# Antibody Fv designs against the phage terminase small subunit

The target was the phage terminase small subunit.

Target sequence: MFKNELAKNRYREKLRRSLLDQLQNQNTSIEPFTDNIDRYIKLWETAILLETDISEKGIRLPDGKKNDSVALLVSVNKQMGLMLDKLGITPEVVSGGNESVPEL

Starting Fv, with each chain numbered sequentially: VH: EVQLQQSGAELVKPGASVKLSCKASGYTFTDYFMHWVKQRPGRGLEWIGRINPDKGLTKYNLKFKSKATLTVDKPSSTAYMQLSSLTSEDSAVYYCARDYEDYFYVIAYWGQGTTLTVSS VL: QAVVTQESALTTSPGETVTLTCRSSTGVLNKDYYANWVQEKPRHLFTGLIGGKNDRGPGVPARFSGSLIGNKAALTITGAQTEDEAIYFCALGYIGPPVFGGGTKLTVL

Computed backbone of the complex, before any changes:
């Protein structure tokens, strides 16, 4: 996914700025929405951690039990989608960049 | 060797429109925002707007929103700025400039400028 | 709306450290603000020096560094050289469009 923590942190800030940029295009002020964007970014970080766990452990654990991260990732992705829909925005970084934010 | 080659000088009459061009080479055109900047002598620089060449999405300085229209042609790697309803206040040198890292405004590479003269 | 103010002119000597400043009329430059510093040499030769989180542009010498403190962005040239004689523009941005200052003419004698 990301080369290192610095690369992830840079991409996170770029993503945050692209979302705020879109909100400013739609609204006179972004202040009422900064909390919502920060919550979205937190969910995005959580999704990355869950994807990493699934990549390392698989969708099933060695004992045959489901990896709980799979169901959590589905829930996180759904919530992220609902937040973007409510705000009427799209991650411009995803649509215009070389790497995408995972939607599944 | 990023290069931004702008179109030649323009002499136009008030009330007309003009379309300035900026041909990019040495990089993948759709990967970076293209900015447009106005320079008048003694008046410094003014940021006009930027365009995401991949999707054609634009953002404008409100001062220029009714004056400038930014577009791109992906096949030719060319950005355009159309200026409408020209007045003497539009006489300036106009630059295209490429972002180095979008959303952080690291505007590293500049074209040579196009001089526009609006004269009756 | 926002006004960005720079010194009109500064003079330094080769080898000296000089700091150019850039101030916003609208208040404190918090961590979300970015300063872009652009050098103009004769015949409209523009080069981006500093942007983002005080990042140097490609090929920009290490003697150029940027900072943001309070309501002020600064460009510091540590060990000025004669080729640094130029006009320096700053642009301050938040999430919205960047606003350029009037430019500082730096003379290196």
């Amino acid at each position: 996914m990301f080369k290192n923590e610095l690369a992830k942190n840079r991409y996170r800030e770029k993503l945050r700025r692209s979302l705020l940029d879109q909100l400013q295009n739609q609204n006179t002020s972004i202040e009422p929405f900064t909390d919502n964007i920060d919550r979205y970014i937190k969910l995005w970080e959580t999704a990355i951690l869950l994807e990493t766990d699934i990549s390392e452990k698989g969708i099933r654990l060695p004992d045959g039990k489901k990896n709980d991260s799979v169901a959590l990732l589905v829930s996180v992705n759904k919530q992220m989608g609902l937040m973007l829909d409510k705000l009427g925005i799209t991650p411009e970084v995803v649509s215009g960049g070389n790497e995408s934010v995972p939607e599944l | 060797e990023v290069q931004l080659q702008q179109s030649g000088a323009e002499l136009v009459k008030p009330g007309a429109s003009v379309k300035l061009s900026c041909k990019a080479s040495g990089y993948t055109f759709t990967d970076y925002f293209m900015h447009w900047v106005k320079q008048r002598p003694g008046r410094g620089l003014e940021w006009i707007g930027r365009i995401n060449p991949d999707k054609g999405l634009t953002k404008y300085n409100l001062k220029f929103k009714s004056k400038a229209t930014l577009t791109v042609d992906k096949p030719s790697s060319t950005a355009y700025m159309q200026l409408s309803s020209l007045t003497s206040e539009d006489s300036a040198v106009y630059y295209c400039a490429r972002d180095y890292e979008d959303y952080f405004y690291v505007i590293a590479y500049w074209g040579q400028g196009t001089t526009l003269t609006v004269s009756s | 709306q926002a006004v960005v103010t720079q010194e009109s002119a500064l003079t330094t000597s080769p080898g000296e450290t000089v700091t150019l400043t850039c101030r916003s009329s609208t208040g404190v430059l918090n961590k979300d603000y970015y300063a872009n510093w652009v050098q103009e040499k004769p015949r409209h030769l523009f080069t981006g020096l500093i942007g983002g989180k005080n990042d140097r542009g490609p090929g920009v010498p290490a003697r150029f560094s940027g900072s943001l403190i309070g309501n002020k962005a600064a460009l510091t040239i540590t060990g000025a050289q004669t080729e640094d004689e130029a006009i320096y523009f700053c642009a301050l941005g938040y999430i919205g469009p960047p606003v350029f200052g009037g430019g500082t003419k730096l003379t290196v004698l």

All structures and binding effects described here were computed predictions, not laboratory measurements.

## 1. Heavy-chain Asp54→His and Phe104→Pro

In the starting Fv, the first baseline, heavy-chain Asp54 grazed target Ser95, while Phe104 in CDR-H3 lay against helical target residues Arg10, Glu13, Lys14 and Arg17. The design with His54 and Pro104 ranked far lower. It had no reliable pose. Proline probably removed aromatic packing and constrained the loop, although His54 may have contributed.

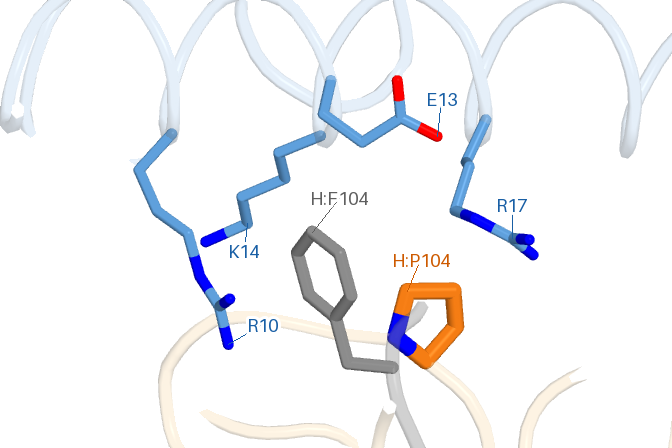
Heavy-chain Phe104→Pro laid onto the baseline pose by target Arg10, Glu13, Lys14 and Arg17, with the old side chain gray, the new one orange and target residues blue. Dashes in these pictures mark polar contacts in a single prediction; the description keeps to bonds found in a majority of the models.

## 2. Light-chain Asp32→Ser

Light-chain Asp32 in CDR-L1 formed a salt bridge with target Arg16 and a backbone hydrogen bond to Arg17, while sitting near the like-charged Glu13. Serine here was predicted to weaken binding. The Fv could not be placed confidently, suggesting that the salt bridge was worth more than any relief from repulsion.

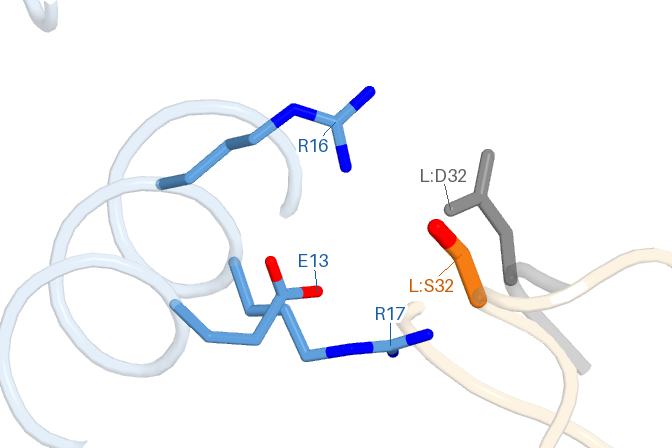
Light-chain Asp32→Ser laid onto the baseline pose, with target Glu13, Arg16 and Arg17.

## 3. Heavy-chain Asn52→Asp and Phe104→Arg

Heavy-chain Asn52 in CDR-H2 brushed target Glu92 and Gly96, and Phe104 covered the target helix from Arg10 to Arg17. The calculation strongly disfavored the pair of substitutions and gave no dependable pose. Arginine may have been repelled by that largely basic patch, and aspartate by target Glu92, but the effects were not separated.

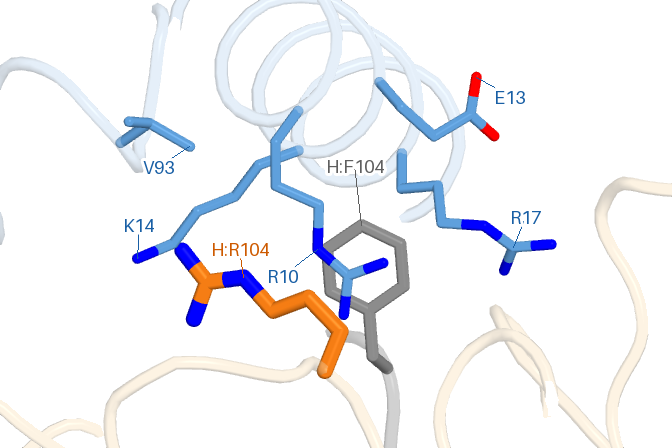
Heavy-chain Phe104→Arg laid onto the baseline pose, with target Arg10, Glu13, Lys14 and Arg17.

## 4. Heavy-chain Lys55→Tyr and light-chain Pro97→Asn

Heavy-chain Lys55 in CDR-H2 had marginal contact with target Ser95, as did light-chain Pro97 in CDR-L3 with target Gln24. The design ranked about level with the baseline, which was kept.

In a shifted pose, Tyr55 lay against target Glu92 and Gly97 and hydrogen-bonded to the Glu92 backbone. Asn97 made no lasting contact, and light-chain Gly96 lost its backbone hydrogen bond to target Gln24. Gains and losses may have cancelled.

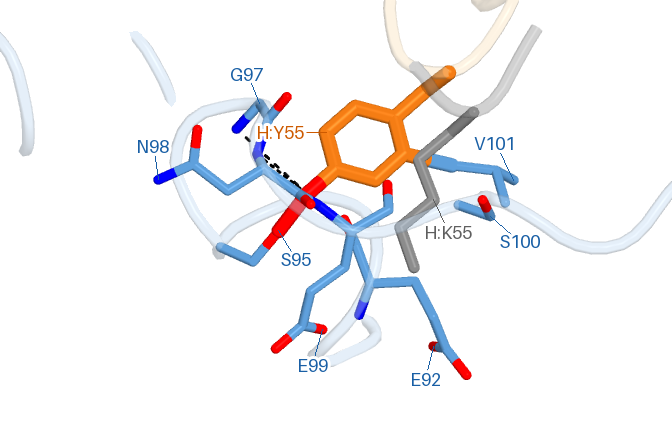
Heavy-chain Lys55→Tyr, with target residues including Glu92, Ser95 and Gly97.

## 5. Heavy-chain Leu57→Ser and Tyr103→Leu

Heavy-chain Leu57 in CDR-H2 only just reached target Glu92, whereas Tyr103 in CDR-H3 rested on target Lys14, Arg17, Ser18 and Asp21. With both replaced, the design ranked lower. Its pose was uncertain. Leucine probably covered the helix less well than the broad aromatic ring, though a cost from Ser57 could not be excluded.

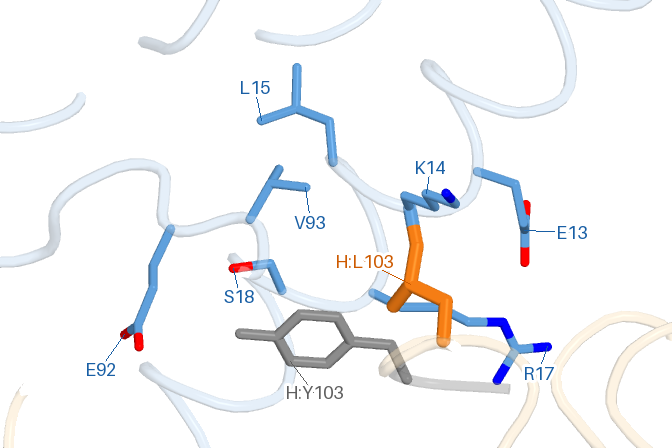
Heavy-chain Tyr103→Leu, with target residues including Lys14, Arg17 and Ser18.

## 6. Light-chain Asp32→Arg and Gly96→Arg

Light-chain Asp32 paired with target Arg16, and Gly96 in CDR-L3 made a backbone hydrogen bond to target Gln24. Arginine at both positions was predicted to weaken binding greatly. No trustworthy pose emerged. Reversing the charge beside target Arg16 likely turned attraction into repulsion, and a long side chain may not have fitted in place of glycine.

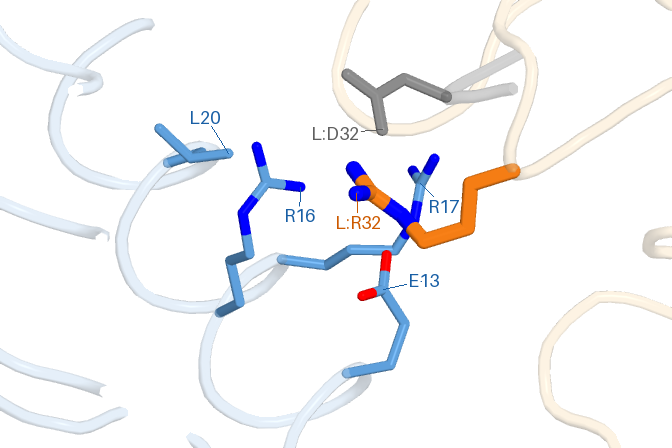
Light-chain Asp32→Arg laid onto the baseline pose, with target Glu13, Arg16, Arg17 and Leu20.

## 7. Light-chain Asp55→Ser and Gly96→Lys

Light-chain Asp55 in CDR-L2 formed a salt bridge with target Arg10, while Gly96 bonded through its backbone to target Gln24. This design ranked far below the baseline and lacked a reliable pose. Losing the charge pair, crowding the glycine site, or both could have been responsible.

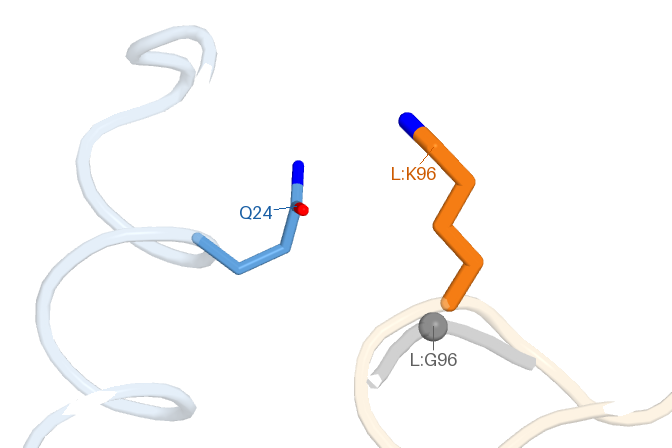
Light-chain Gly96→Lys, with target Gln24.

## 8. Heavy-chain Arg50→Ile and light-chain Ile95→Val

Heavy-chain Arg50 in CDR-H2 made a salt bridge with target Asp21. Light-chain Ile95 in CDR-L3 nestled against target Leu20, Asp21, Gln24 and Ile30. The substitutions were strongly disfavored by the calculation, which left the pose unresolved. Isoleucine could not pair with the acid and valine offered less hydrophobic surface, so either may have contributed.

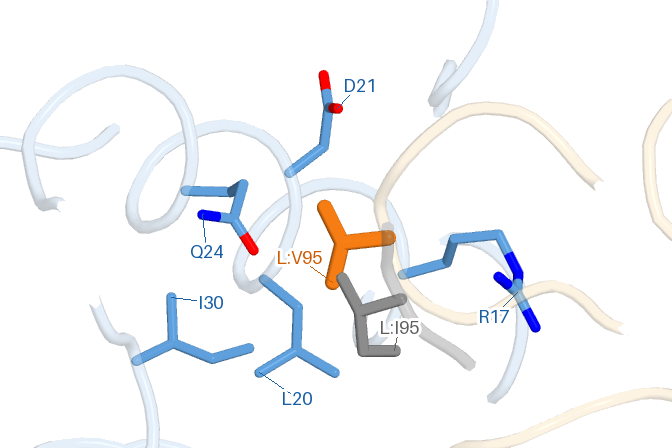
Light-chain Ile95→Val, with target Arg17, Leu20, Asp21, Gln24 and Ile30.

## 9. Heavy-chain Thr58→His and Asp102→Asn

Heavy-chain Thr58 in CDR-H2 skimmed target Asn25, and Asp102 in CDR-H3 had faint contact with target Lys14. The design ranked higher and became the baseline.

The pose shifted, with Asn102 hydrogen-bonding to the backbone of target Ser95 and heavy-chain Lys59 to that of target Asp21. His58 remained peripheral. An amide can donate a hydrogen bond where a carboxylate cannot, which may explain the gain, although neither substitution was tested alone.

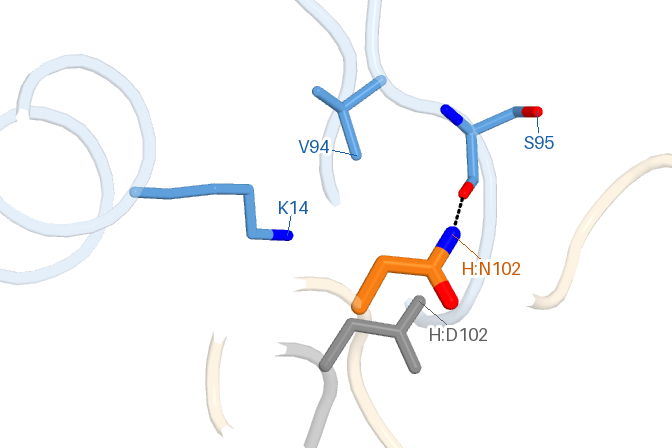
Heavy-chain Asp102→Asn, with target Lys14, Val94 and Ser95.

## 10. Heavy-chain Asp31→Trp and His58→Thr

Heavy-chain Asp31 in CDR-H1, which grazed target Ser95, became tryptophan, and His58, lightly touching target Asn25, reverted to threonine. Predicted binding was essentially unchanged, so the baseline stood.

Thr58 stayed marginal. In a shifted pose, heavy-chain Trp31, Phe33 and Lys55 met target Gly97, Val94 and Glu92, respectively. However, heavy-chain Asp54 approached the like-charged target Glu92, Lys59 lost its bond to the target Asp21 backbone, and Tyr103 lost its bond to target Arg17 and its packing against Asp21. These costs may have offset the added packing.

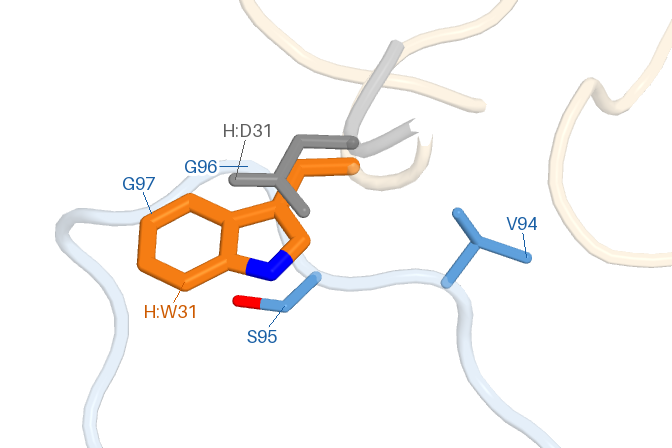
Heavy-chain Asp31→Trp, with target Val94, Ser95, Gly96 and Gly97.

## 11. Heavy-chain Tyr103→Arg and Phe104→Leu

Heavy-chain Tyr103 now lay against target Arg17, Ser18, Asp21 and Val94, with hydrogen bonds to Arg17 and Glu92. Its neighbor Phe104 still covered target Arg10, Glu13, Lys14 and Arg17. Replacing both rings was predicted to weaken binding sharply. No dependable pose remained, plausibly because flat packing surfaces were lost and a positive charge was added beside basic target residues.

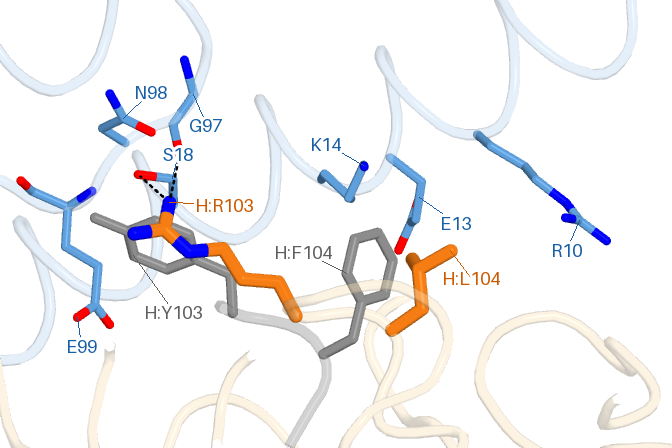
Heavy-chain Tyr103→Arg and Phe104→Leu, with target residues including Arg10, Glu13, Lys14 and Ser18.

## 12. Heavy-chain Tyr105→Gln and light-chain Tyr94→Arg

Heavy-chain Tyr105 in CDR-H3 scarcely reached target Asp21, and light-chain Tyr94 in CDR-L3 leaned on target Ile30. The calculation had no clear preference, and the baseline was retained.

Arg94 kept the Ile30 contact and added a salt bridge to target Glu31 and a backbone hydrogen bond to Arg17, while Gln105 had no stable partner. As the pose moved, target Arg17 gained contacts with light-chain Asp32 and Tyr34 but lost heavy-chain Phe104, and heavy-chain Lys59 lost its bond to the target backbone. The exchange appeared roughly even.

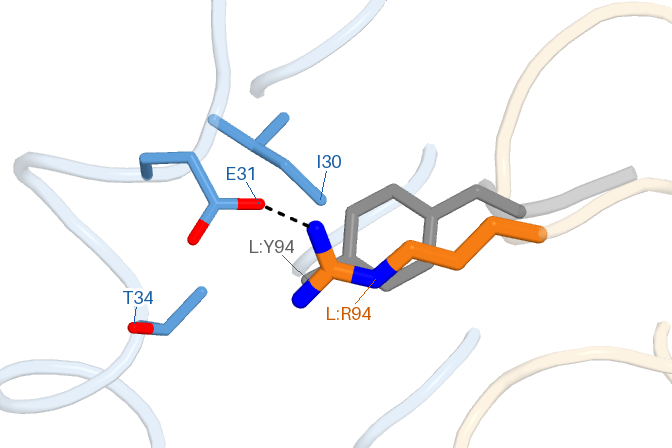
Light-chain Tyr94→Arg, with target Ile30, Glu31 and Thr34.

## 13. Heavy-chain Asp31→Trp and Val106→Leu

Heavy-chain Asp31 lightly touched target Ser95, and Val106 in CDR-H3 had no persistent target contact. The calculation favored this design, and both substitutions were carried forward.

Trp31 settled against target Ser95, while Leu106 still had no steady contact. In the shifted pose, heavy-chain Phe33 met target Val94, heavy-chain Lys55 formed a salt bridge with target Glu92, and light-chain Asp32 made a backbone hydrogen bond to target Arg17. Heavy-chain Lys59 lost its bond to the target backbone, and Phe104 its contact with target Arg17. Since Trp31 brought no net gain in design 10, the result may have depended on keeping His58 or on Leu106 adjusting the loop.

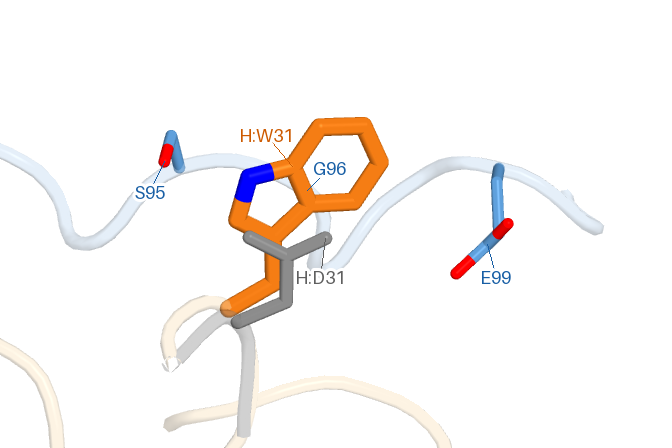
Heavy-chain Asp31→Trp, with target Ser95, Gly96 and Glu99.

## 14. Heavy-chain Leu57→Glu and light-chain Tyr94→Arg

Heavy-chain Leu57 had no regular partner in this baseline. Light-chain Tyr94 rested on target Ile30 and made a backbone hydrogen bond to Arg17. The substitutions were predicted to strengthen binding, making this the new baseline.

Arg94 preserved both contacts and added a salt bridge to target Glu31. Glu57 hydrogen-bonded to target Asn25, though near the like-charged Asp21. The new polar contacts probably outweighed that repulsion, but Arg94 could not be credited alone, particularly as design 12 had contained it without improving.

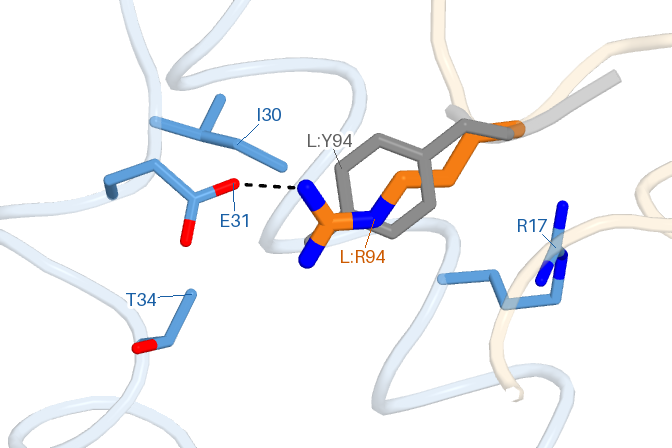
Light-chain Tyr94→Arg, with target Arg17, Ile30, Glu31 and Thr34.

## 15. Heavy-chain Phe33→Tyr

Heavy-chain Phe33 in CDR-H1 sat against target Val94. With tyrosine there, the design ranked higher and replaced the baseline. Tyr33 kept the contact, and heavy-chain Asn52 also closed onto Val94. No hydrogen bond from the new hydroxyl to the target appeared, so the benefit may have been an indirect improvement in fit.

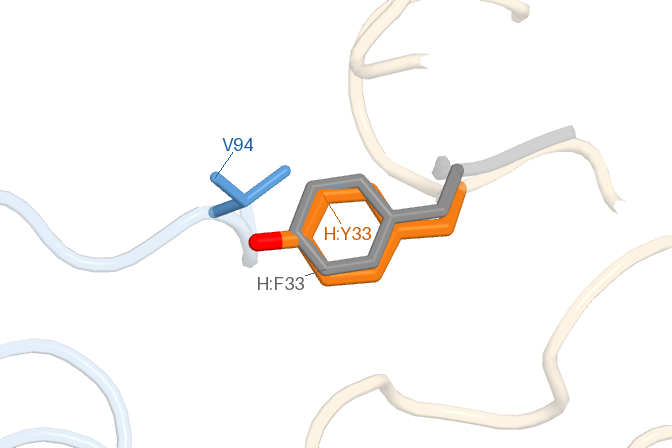
Heavy-chain Phe33→Tyr, with target Val94.

## 16. Heavy-chain Tyr105→Asp and light-chain Asp55→Gln

Heavy-chain Tyr105 brushed target Arg17, and light-chain Asp55 held its salt bridge to target Arg10. The design was disfavored by the calculation and was not kept. Asp105 formed a salt bridge with Arg17, while Gln55 retained only a hydrogen bond to Arg10. The new charge pair apparently did not repay the loss of the old one, of the tyrosine ring, or of both.

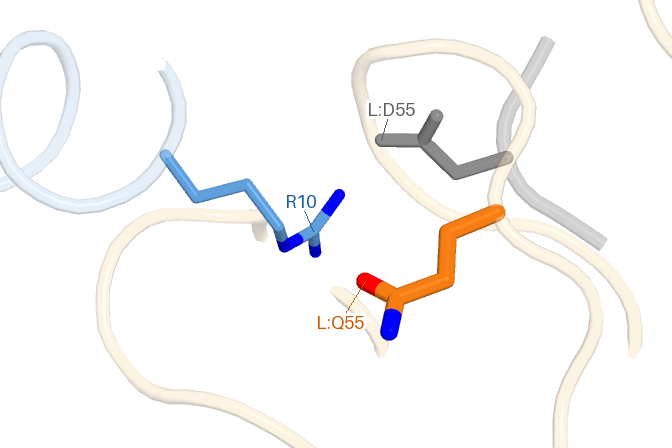
Light-chain Asp55→Gln, with target Arg10.

## Final design

Design 15 was the best overall, ranking far higher than the start, with a confidently predicted interface. It carried heavy-chain Asp31→Trp, Phe33→Tyr, Leu57→Glu, Thr58→His, Asp102→Asn and Val106→Leu, plus light-chain Tyr94→Arg.

Final Fv: VH: EVQLQQSGAELVKPGASVKLSCKASGYTFTWYYMHWVKQRPGRGLEWIGRINPDKGEHKYNLKFKSKATLTVDKPSSTAYMQLSSLTSEDSAVYYCARDYENYFYLIAYWGQGTTLTVSS VL: QAVVTQESALTTSPGETVTLTCRSSTGVLNKDYYANWVQEKPRHLFTGLIGGKNDRGPGVPARFSGSLIGNKAALTITGAQTEDEAIYFCALGRIGPPVFGGGTKLTVL

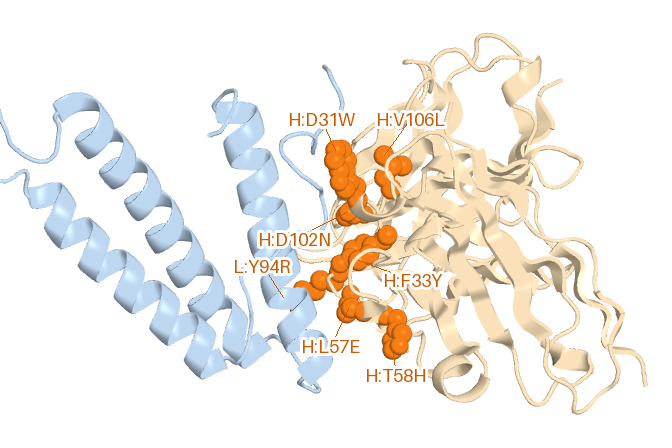
The whole final complex, with the target pale blue, the binder pale orange and side chains that differ from the start as orange spheres.

## What the predictions favored

Along the target helix, the predictions favored aromatic rings at heavy-chain 103 and 104, surrounded by complementary charges. Light-chain Asp32 and Asp55 paired with target Arg16 and Arg10, heavy-chain Glu101 with target Arg10 and Lys14, and heavy-chain Arg50 and Lys59 with target Asp21. Light-chain Ile95 supplied hydrophobic packing against target Leu20 and Ile30.

Predicted gains came around this core. Aromatic heavy-chain Trp31 and Tyr33 and the amide of Asn102 met the target loop from Val94 to Gly96, and light-chain Arg94 reached target Glu31. Of these, only Tyr33 was isolated as an improvement.

The calculations argued against removing the aromatic rings at heavy-chain 103 and 104, neutralizing or reversing established salt bridges, and putting long basic side chains in place of light-chain Gly96. Except for light-chain Asp32→Ser, those warnings rested on paired substitutions.